# Fitting a nanobody to a bacterial four-helix bundle

Let's begin with a leucine, a greasy side chain exposed on a helix among acidic neighbours. It belongs to our target, a bacterial four-helix bundle protein.

Here is the target: MVKDFDELEVYKMAGELTRLVYSLTEEFPEKEKFNIVSQLRRAVASIGANIAEGYGRFHYKENVQFCRQARGSLAEVKHFLILSKELKYVPESKYLDFLEKYENLKIRLNNYIKSIGKRNI

And here is our starting nanobody, numbered straight along the chain rather than by an antibody scheme: QVQLQESGGGLVQAGGSLRLSCAASGSDVSTSLNGWYRQAPGKEREFVAAILSSGVTVYADSVKGRFTISRDNAKNTVYLQMNSLKPEDTAVYYCAVKDLRGSGKTYWGQGTQVTVSS

The two are predicted to dock like this:
């Protein structure tokens, strides 16, 4: 039985992706500190934040909308990681590590959103 | 302990096909990040293809449309189907696995030679 948002598997997975992105961006050039690094860290942290806020909402439709925002932030993270790889800030092996976590979180988040909707049929 | 055994390499004429196999023990290919890399003489080892634990595949641009990575979870084996081979595909091919549930270490096979003659 899940007692709070921090016990949700989707929330834990968002945290794992966030820690990976923070680690990857430590290696980025200083010139990107207030550009790509800032944007990427904001986007990835927003995933977990939106899951948590949705969980705290009384109405299930509000929860779903916050989770959809989390899914949007997840796509934004991938955009910046693609850019970072193209700019050679992220080597192929690290990009594959990111993509592994990204795909699994994407699947779990979609299933979580679906589960919220089912409870209201 | 993780052990990887590549097979299926050999000599083939340009335009031909080969299928490489990577039999794994000590890891579960269904929950791992599995890949193929290659190294030509005097060059750095380069990425060829990967299959994610999700089943999503990724390819180097130089092999897209010609190579296909797949896995057979029951046999704990990863495959690389190589079609329309070119002399520039000549290399030692290595399989690699990153065990995502264990140490997170990458394990390498011993390699199998692929030689493409014109």
């Amino acid at each position: 039985m899940v007692k709070d948002f921090d016990e949700l598997e989707v929330y834990k997975m968002a945290g794992e992706l966030t820690r990976l992105v923070y680690s990857l961006t430590e290696e980025f050039p200083e010139k990107e500190k207030f550009n790509i690094v800032s944007q990427l860290r904001r986007a990835v942290a927003s995933i977990g934040a939106n899951i948590a806020e949705g969980y705290g909402r009384f109405h299930y439709k509000e929860n779903v909308q916050f989770c959809r925002q989390a899914r949007g932030s997840l796509a934004e993270v991938k955009h910046f990681l693609i850019l970072s790889k193209e700019l050679k800030y992220v080597p192929e092996s690290k990009y594959l590590d990111f993509l592994e976590k990204y795909e699994n979180l994407k699947i779990r988040l979609n299933n979580y959103i679906k589960s919220i909707g089912k409870r209201n049929i | 302990q993780v052990q990887l055994q590549e097979s299926g390499g050999g000599l083939v004429q340009a335009g031909g096909s080969l299928r490489l196999s990577c039999a794994a023990s000590g890891s579960d290919v269904s929950t791992s990040l599995n890949g193929w890399y290659r190294q030509a003489p005097g060059k750095e080892r380069e990425f060829v293809a990967a299959i994610l634990s999700s089943g999503v595949t990724v390819y180097a641009d130089s092999v897209k449309g010609r190579f296909t990575i797949s896995r057979d979870n029951a046999k704990n084996t990863v495959y690389l189907q190589m079609n329309s081979l070119k002399p520039e595909d000549t290399a030692v091919y290595y399989c690699a696995v990153k065990d995502l549930r264990g140490s997170g270490k990458t394990y390498w096979g011993q390699g199998t030679q692929v030689t493409v003659s014109s």

Every structure and change in binding here comes from computation, not experiment.

That leucine is the target's Leu96, and the binder surrounds it with Leu33, Phe47, Ala50 and Val58. We make each set of mutations on the best design so far, the working design, and keep it only if predicted binding improves.

## CDR2 and the target's Glu100

The A50F+S53V variant is predicted to be a far worse binder than our starting design. The binder's Ser53 normally hydrogen-bonds to the target's Glu100 and Asn104. Valine has no hydroxyl, and phenylalanine may crowd the space where Ala50 meets the target's Leu96. No reliable pose emerges, so both explanations are inferences.

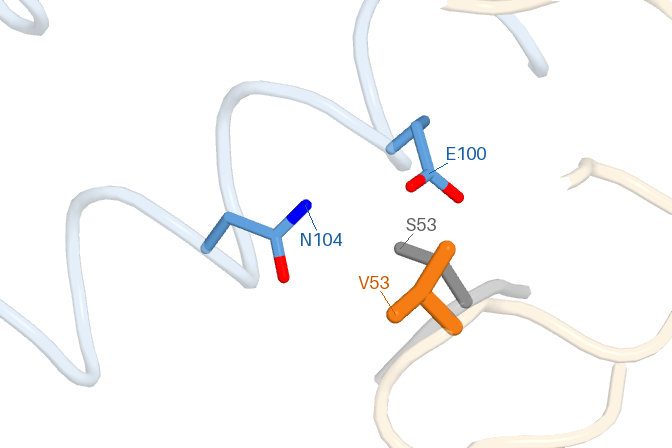
S53V laid onto the earlier pose, with the old side chain gray, the new one orange and the target's Glu100 and Asn104 blue. The close-ups each come from a single predicted structure, whose polar contacts are dashed; only those that persist from model to model count as bonds in the text.

Carrying S53N+V56W, the nanobody is expected to bind far worse. Asparagine is polar but longer than serine, and tryptophan greatly enlarges a residue resting on the target's Glu103. Crowding is plausible, though the variant's placement is uncertain.

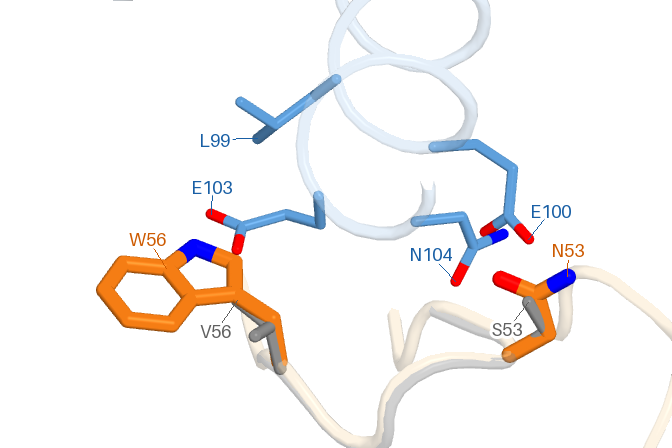
S53N+V56W laid onto the earlier pose, beside the target's Glu100, Glu103 and Asn104.

Given S53M+S54N, we would expect greatly diminished binding. The binder's Ser54 only grazes the target, whereas methionine removes Ser53's hydrogen-bonding hydroxyl. I suspect the latter matters more, but there is no dependable pose to check.

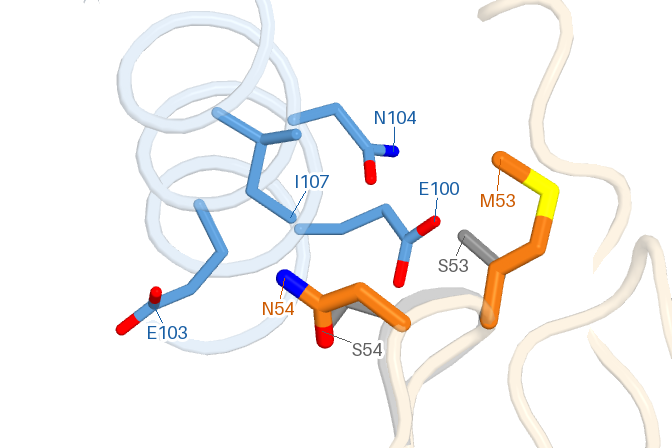
S53M+S54N on the earlier pose, near the target's Glu100, Asn104 and Ile107.

Predicted binding after L52M+S53R is far weaker. The new arginine does form salt bridges with the target's Asp97 and Glu100. But the binder shifts, its Leu33 and Ala50 leaving the target's Leu96 and its Val56 leaving Glu103. Attractive charges apparently cannot pay for that lost packing.

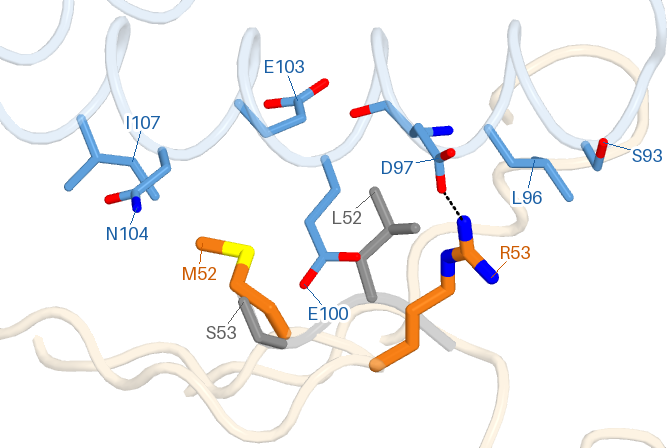
L52M+S53R with the target's Leu96, Asp97, Glu100 and Asn104.

Applied to this binder, A50P+L52Q+L100A is predicted to be highly detrimental. The binder's Leu52 lies against the target's Leu99, Glu100 and Glu103, and its Leu100 also meets Glu100. One leucine turns polar, the other shrinks, and proline may distort the backbone. No convincing complex results.

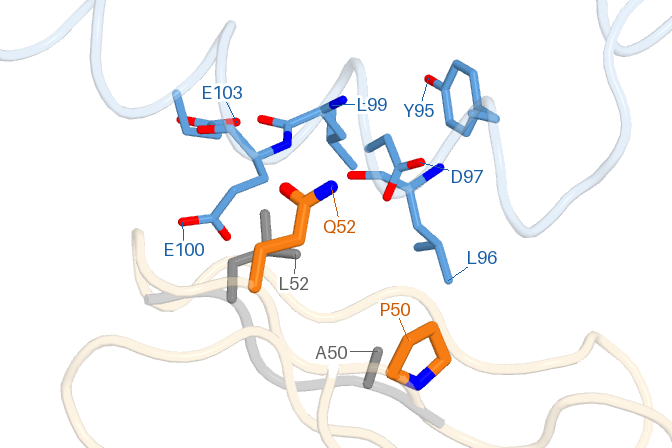
A50P+L52Q over the earlier pose, with the target's Leu96, Leu99 and Glu100.

## The loops along the target's Asp97 and Glu103

On this prediction, L33Y+L100M would make binding stronger. Where Leu33 rested on the target's Leu96 alone, tyrosine also reaches Asp97 and Glu100 and hydrogen-bonds to Asp97. Methionine keeps the contact with the target's Glu100 and adds Asp97. The binder's Leu52 slips off Glu100, but the wider coverage seems to outweigh that. Both mutations enter the working design.

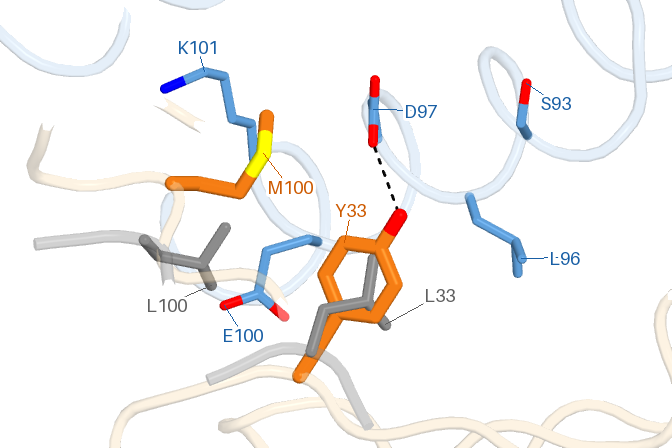
L33Y+L100M with the target's Leu96, Asp97 and Glu100.

The S54T+G104E variant is modelled as a better binder than the working design. Threonine, with its extra methyl group, settles against the target's Glu103, Asn104 and Ile107, which serine only brushed. The binder's Leu52 regains the target's Glu100, and its Met100 reaches Lys101. The new glutamate has no steady partner here, so its share is unclear. We keep both mutations.

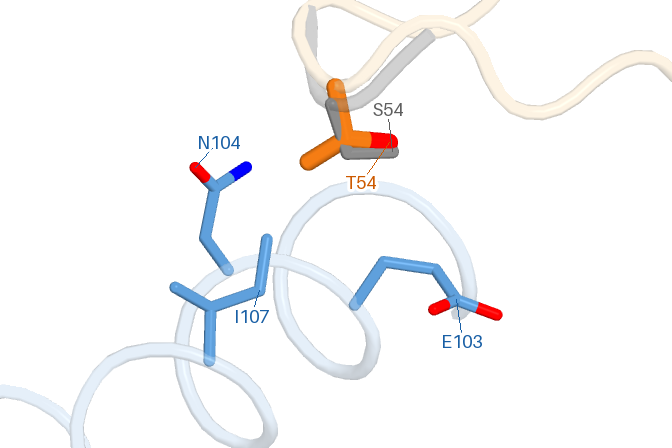
S54T beside the target's Glu103, Asn104 and Ile107.

With A50L+L52Y, the nanobody is predicted to bind far worse. Both side chains grow where the originals already touch the helix around the target's Leu96 and Leu99. There may be no room, although the variant cannot be placed with confidence.

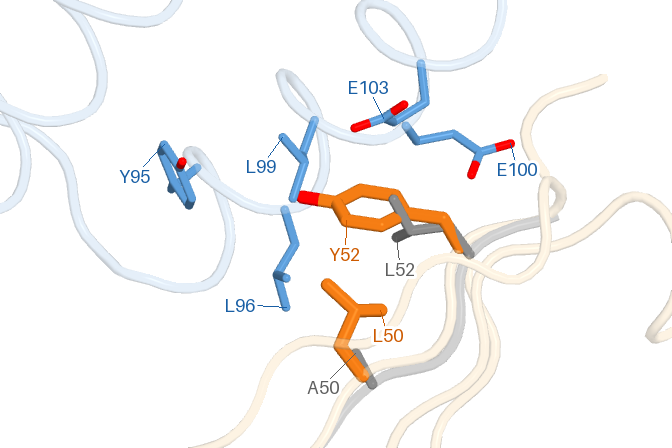
A50L+L52Y laid onto the earlier pose, against the target's Leu96, Leu99 and Glu103.

Given S32T+Y33G+L52T, the model expects sharply diminished binding. Glycine deletes the ring covering the target's Leu96 and Glu100, along with the hydroxyl that can bond to Asp97, while threonine shortens the binder's Leu52. These losses probably matter more than changing its peripheral Ser32, but the pose is unresolved.

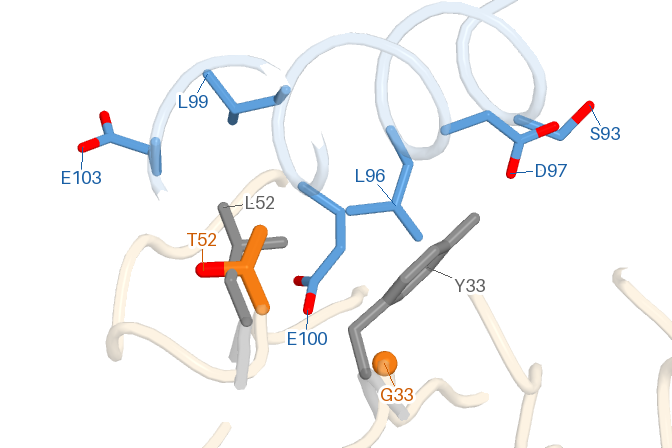
Y33G+L52T with the target's Leu96, Asp97, Leu99 and Glu100.

Computed binding after Y33N+V58R+R101E is far weaker. Asparagine lacks tyrosine's reach, and arginine puts a charge where valine met the target's Leu96. The binder's Arg101 has no steady contact at this stage, though a glutamate there could be repelled by this acidic surface. No trustworthy pose tells us more.

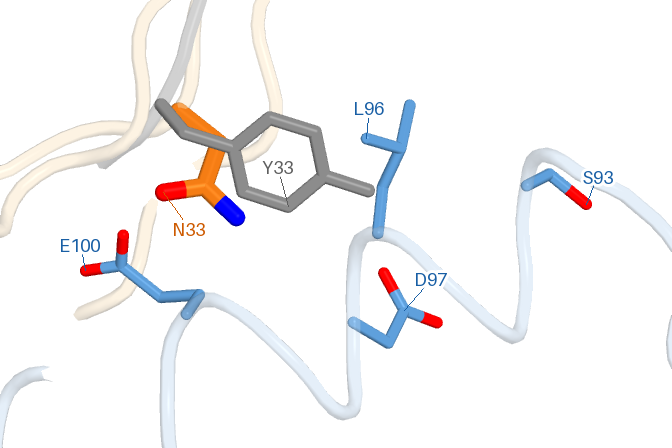
Y33N on the earlier pose, near the target's Leu96, Asp97 and Glu100.

Y33L+M100L is predicted to be very detrimental to binding. With the original leucines restored, binder position 33 only skims the helix and loses its hydrogen bond to the target's Asp97. Position 100 keeps the target's Glu100 but gives up Asp97 and Lys101. This supports tyrosine and methionine as a pair, without separating them.

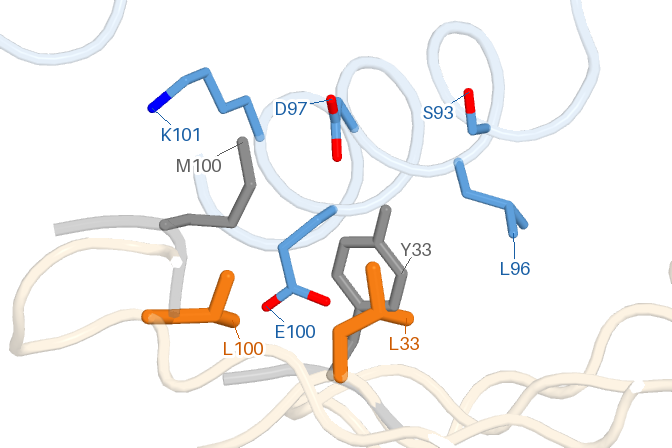
Y33L+M100L with the target's Asp97, Glu100 and Lys101.

## Around the target's Leu96 and its charged rim

By this calculation, V56S+V58G+T106V would strengthen binding. Serine trades valine's packing for a hydrogen bond to the target's Glu103, a natural match for a carboxylate. Glycine nearly lets go of the target's Leu96, and the binder's Val106 has no steady partner.

Elsewhere, the binder's Tyr33 gains a hydrogen bond to the backbone of the target's Asp97, and its Phe47 reaches Ser93, while its Ala50, Leu52 and Thr54 each lose some packing. Perhaps smaller side chains let the nanobody settle differently. All three mutations go forward.

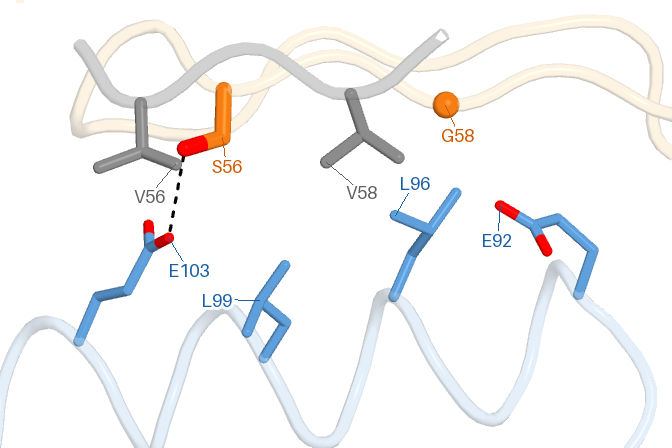
V56S+V58G with the target's Glu92, Leu96 and Glu103.

The Y33L+E104G variant is predicted to be a worse binder. Leucine still touches the target's Asp97 and Glu100, but the hydrogen bonds to Asp97 disappear. In the working design, the binder's Glu104 now forms a salt bridge with the target's Lys101, and glycine removes that too. Either loss could contribute.

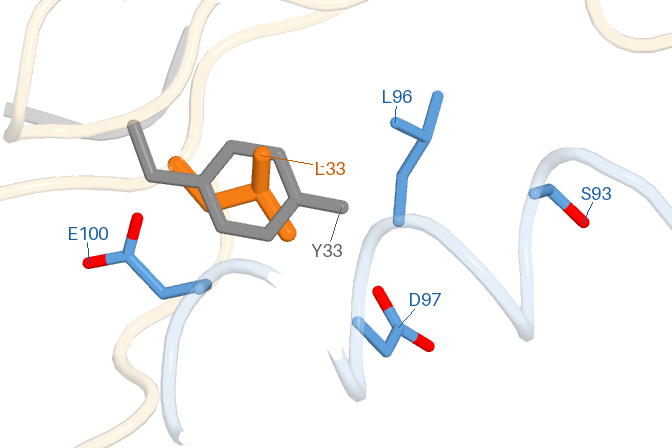
Y33L beside the target's Leu96, Asp97 and Glu100.

Carrying L52W+G58Y+E104N, the nanobody is expected to bind far worse. Large rings replace smaller residues facing the target's Leu96 and Leu99, and asparagine cannot keep the salt bridge to Lys101. With no credible pose, crowding remains a guess.

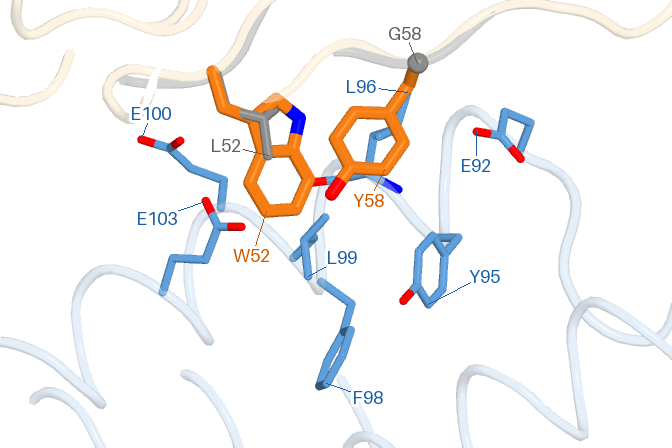
L52W+G58Y over the earlier pose, with the target's Glu92, Leu96 and Leu99.

Given Y33R+G58V+M100L, we would expect much poorer binding. Arginine pairs with the target's Asp97 and Glu100, and valine returns to Leu96. Yet leucine gives up methionine's hold on the target's Asp97 and Lys101. The binder's Ser53 also loses the target's Asn104, and its Arg101 loses a salt bridge that the working design makes to Glu9. Again, new charge pairs come with losses elsewhere.

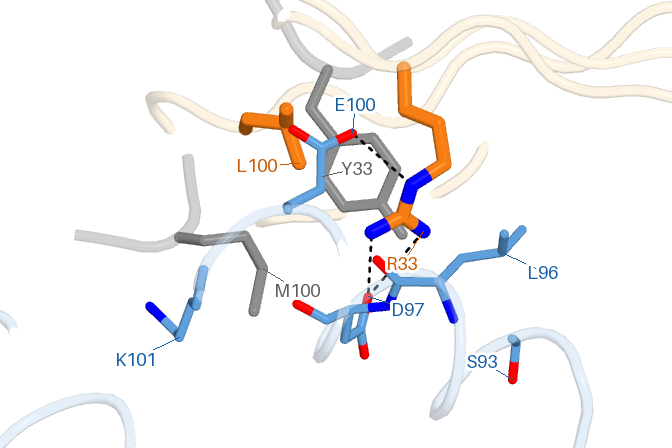
Y33R+M100L with the target's Leu96, Asp97, Glu100 and Lys101.

Modelled binding after L52D+G58R+Y59F is far weaker. Aspartate would put negative charge against the target's Leu99 and Glu100, and arginine would add charged bulk near Leu96. The binder's Tyr59 hardly meets the target, making it a less likely cause, but the variant's position is uncertain.

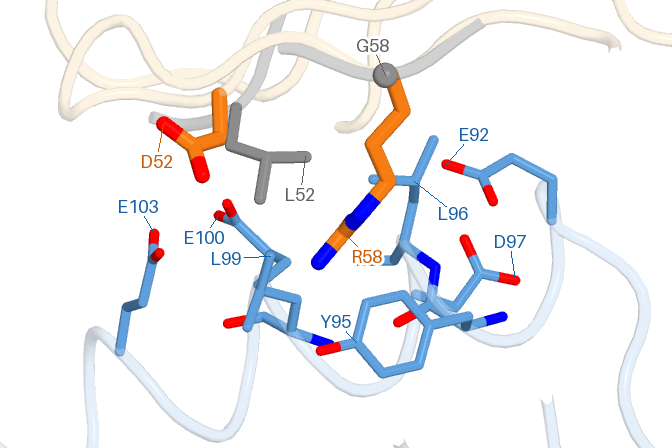
L52D+G58R laid onto the earlier pose, near the target's Leu96, Leu99 and Glu100.

Applied to the working design, Y33H+T54K is predicted to be strongly detrimental. Histidine rests on the target's Leu96 and Glu100 without tyrosine's hydrogen bonds to Asp97. Lysine lies along the target's Glu103 and Ile107, but no salt bridge replaces threonine's hydrogen bond to Glu103. Packing alone seems a poor substitute.

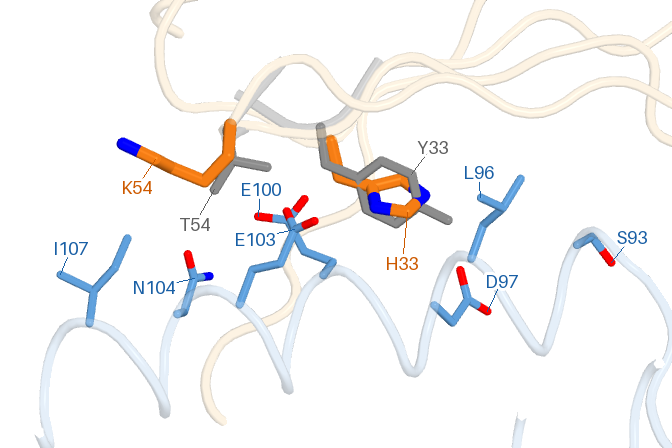
Y33H+T54K with the target's Asp97, Glu100, Glu103 and Ile107.

On this prediction, Y33R+G58H+M100L would make binding far weaker. Arginine pairs with the target's Asp97, and histidine covers Leu96 and Leu99. But binder position 100 again loses the target's Asp97 and Lys101, and the binder's Arg101 parts from Glu9 and Glu16. The shared Y33R+M100L pair looks suspect, although both designs also replace the binder's Gly58.

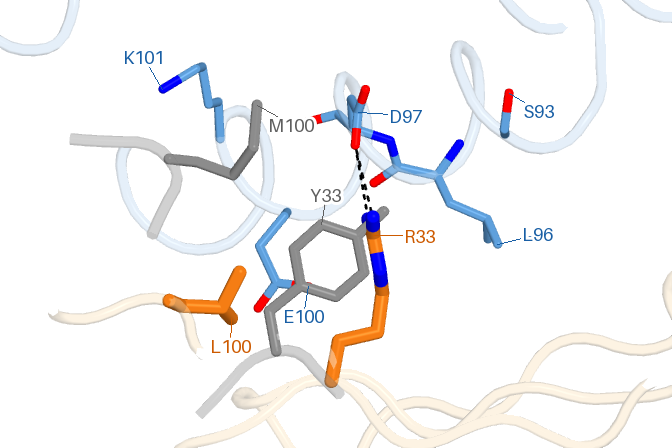
Y33R+M100L beside the target's Leu96, Asp97 and Lys101.

The L52P+R101T variant is computed to be a far worse binder. Proline touches the target's Leu96 instead of Leu99 and Glu100, and the binder's Ser53, Thr54 and Ser56 lose hydrogen bonding, suggesting a disturbed CDR2 loop. Threonine also forfeits arginine's salt bridges to the target's Glu9 and Glu16.

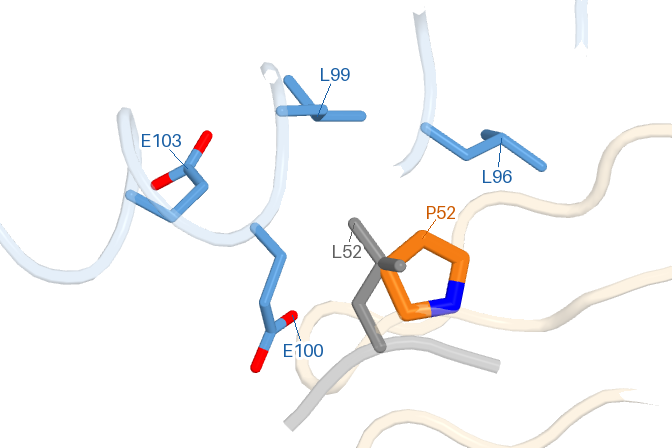
L52P with the target's Leu96, Leu99, Glu100 and Glu103.

## The interface as a whole

The best design overall carries L33Y+S54T+V56S+V58G+L100M+G104E+T106V and is predicted to bind far better than the start.

Here is its sequence: QVQLQESGGGLVQAGGSLRLSCAASGSDVSTSYNGWYRQAPGKEREFVAAILSTGSTGYADSVKGRFTISRDNAKNTVYLQMNSLKPEDTAVYYCAVKDMRGSEKVYWGQGTQVTVSS

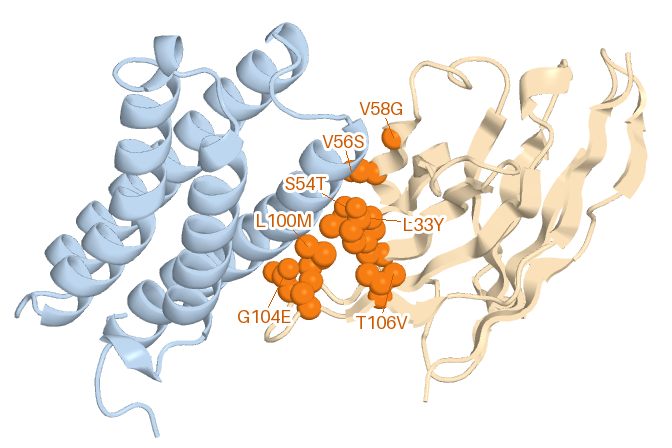
The final complex, with the target pale blue, the binder pale orange and side chains that differ from the start as orange spheres.

So what does this target want? The mutations always come in groups, so single-position preferences are inferences. The predictions favor tyrosine at binder position 33, hydrogen-bonding to the target's Asp97, together with methionine at 100, spanning Asp97, Glu100 and Lys101. They favor small hydroxyl side chains at binder positions 53, 54 and 56, facing the target's Glu100, Glu103 and Asn104.

The binder's Phe47 and Leu52 cover the target's Leu96 and Leu99, with little bulk needed at 50 or 58. Around them, the binder's Lys98 pairs with the target's Asp97, its Arg101 with Glu9 and Glu16, and its Glu104 with Lys101.

The predictions disfavor designs that enlarge binder positions 50 or 58 or replace Tyr33, Leu52 or Ser53. Even on this acidic surface, they favor well-placed hydroxyls over added positive charges that cost the binder its existing contacts.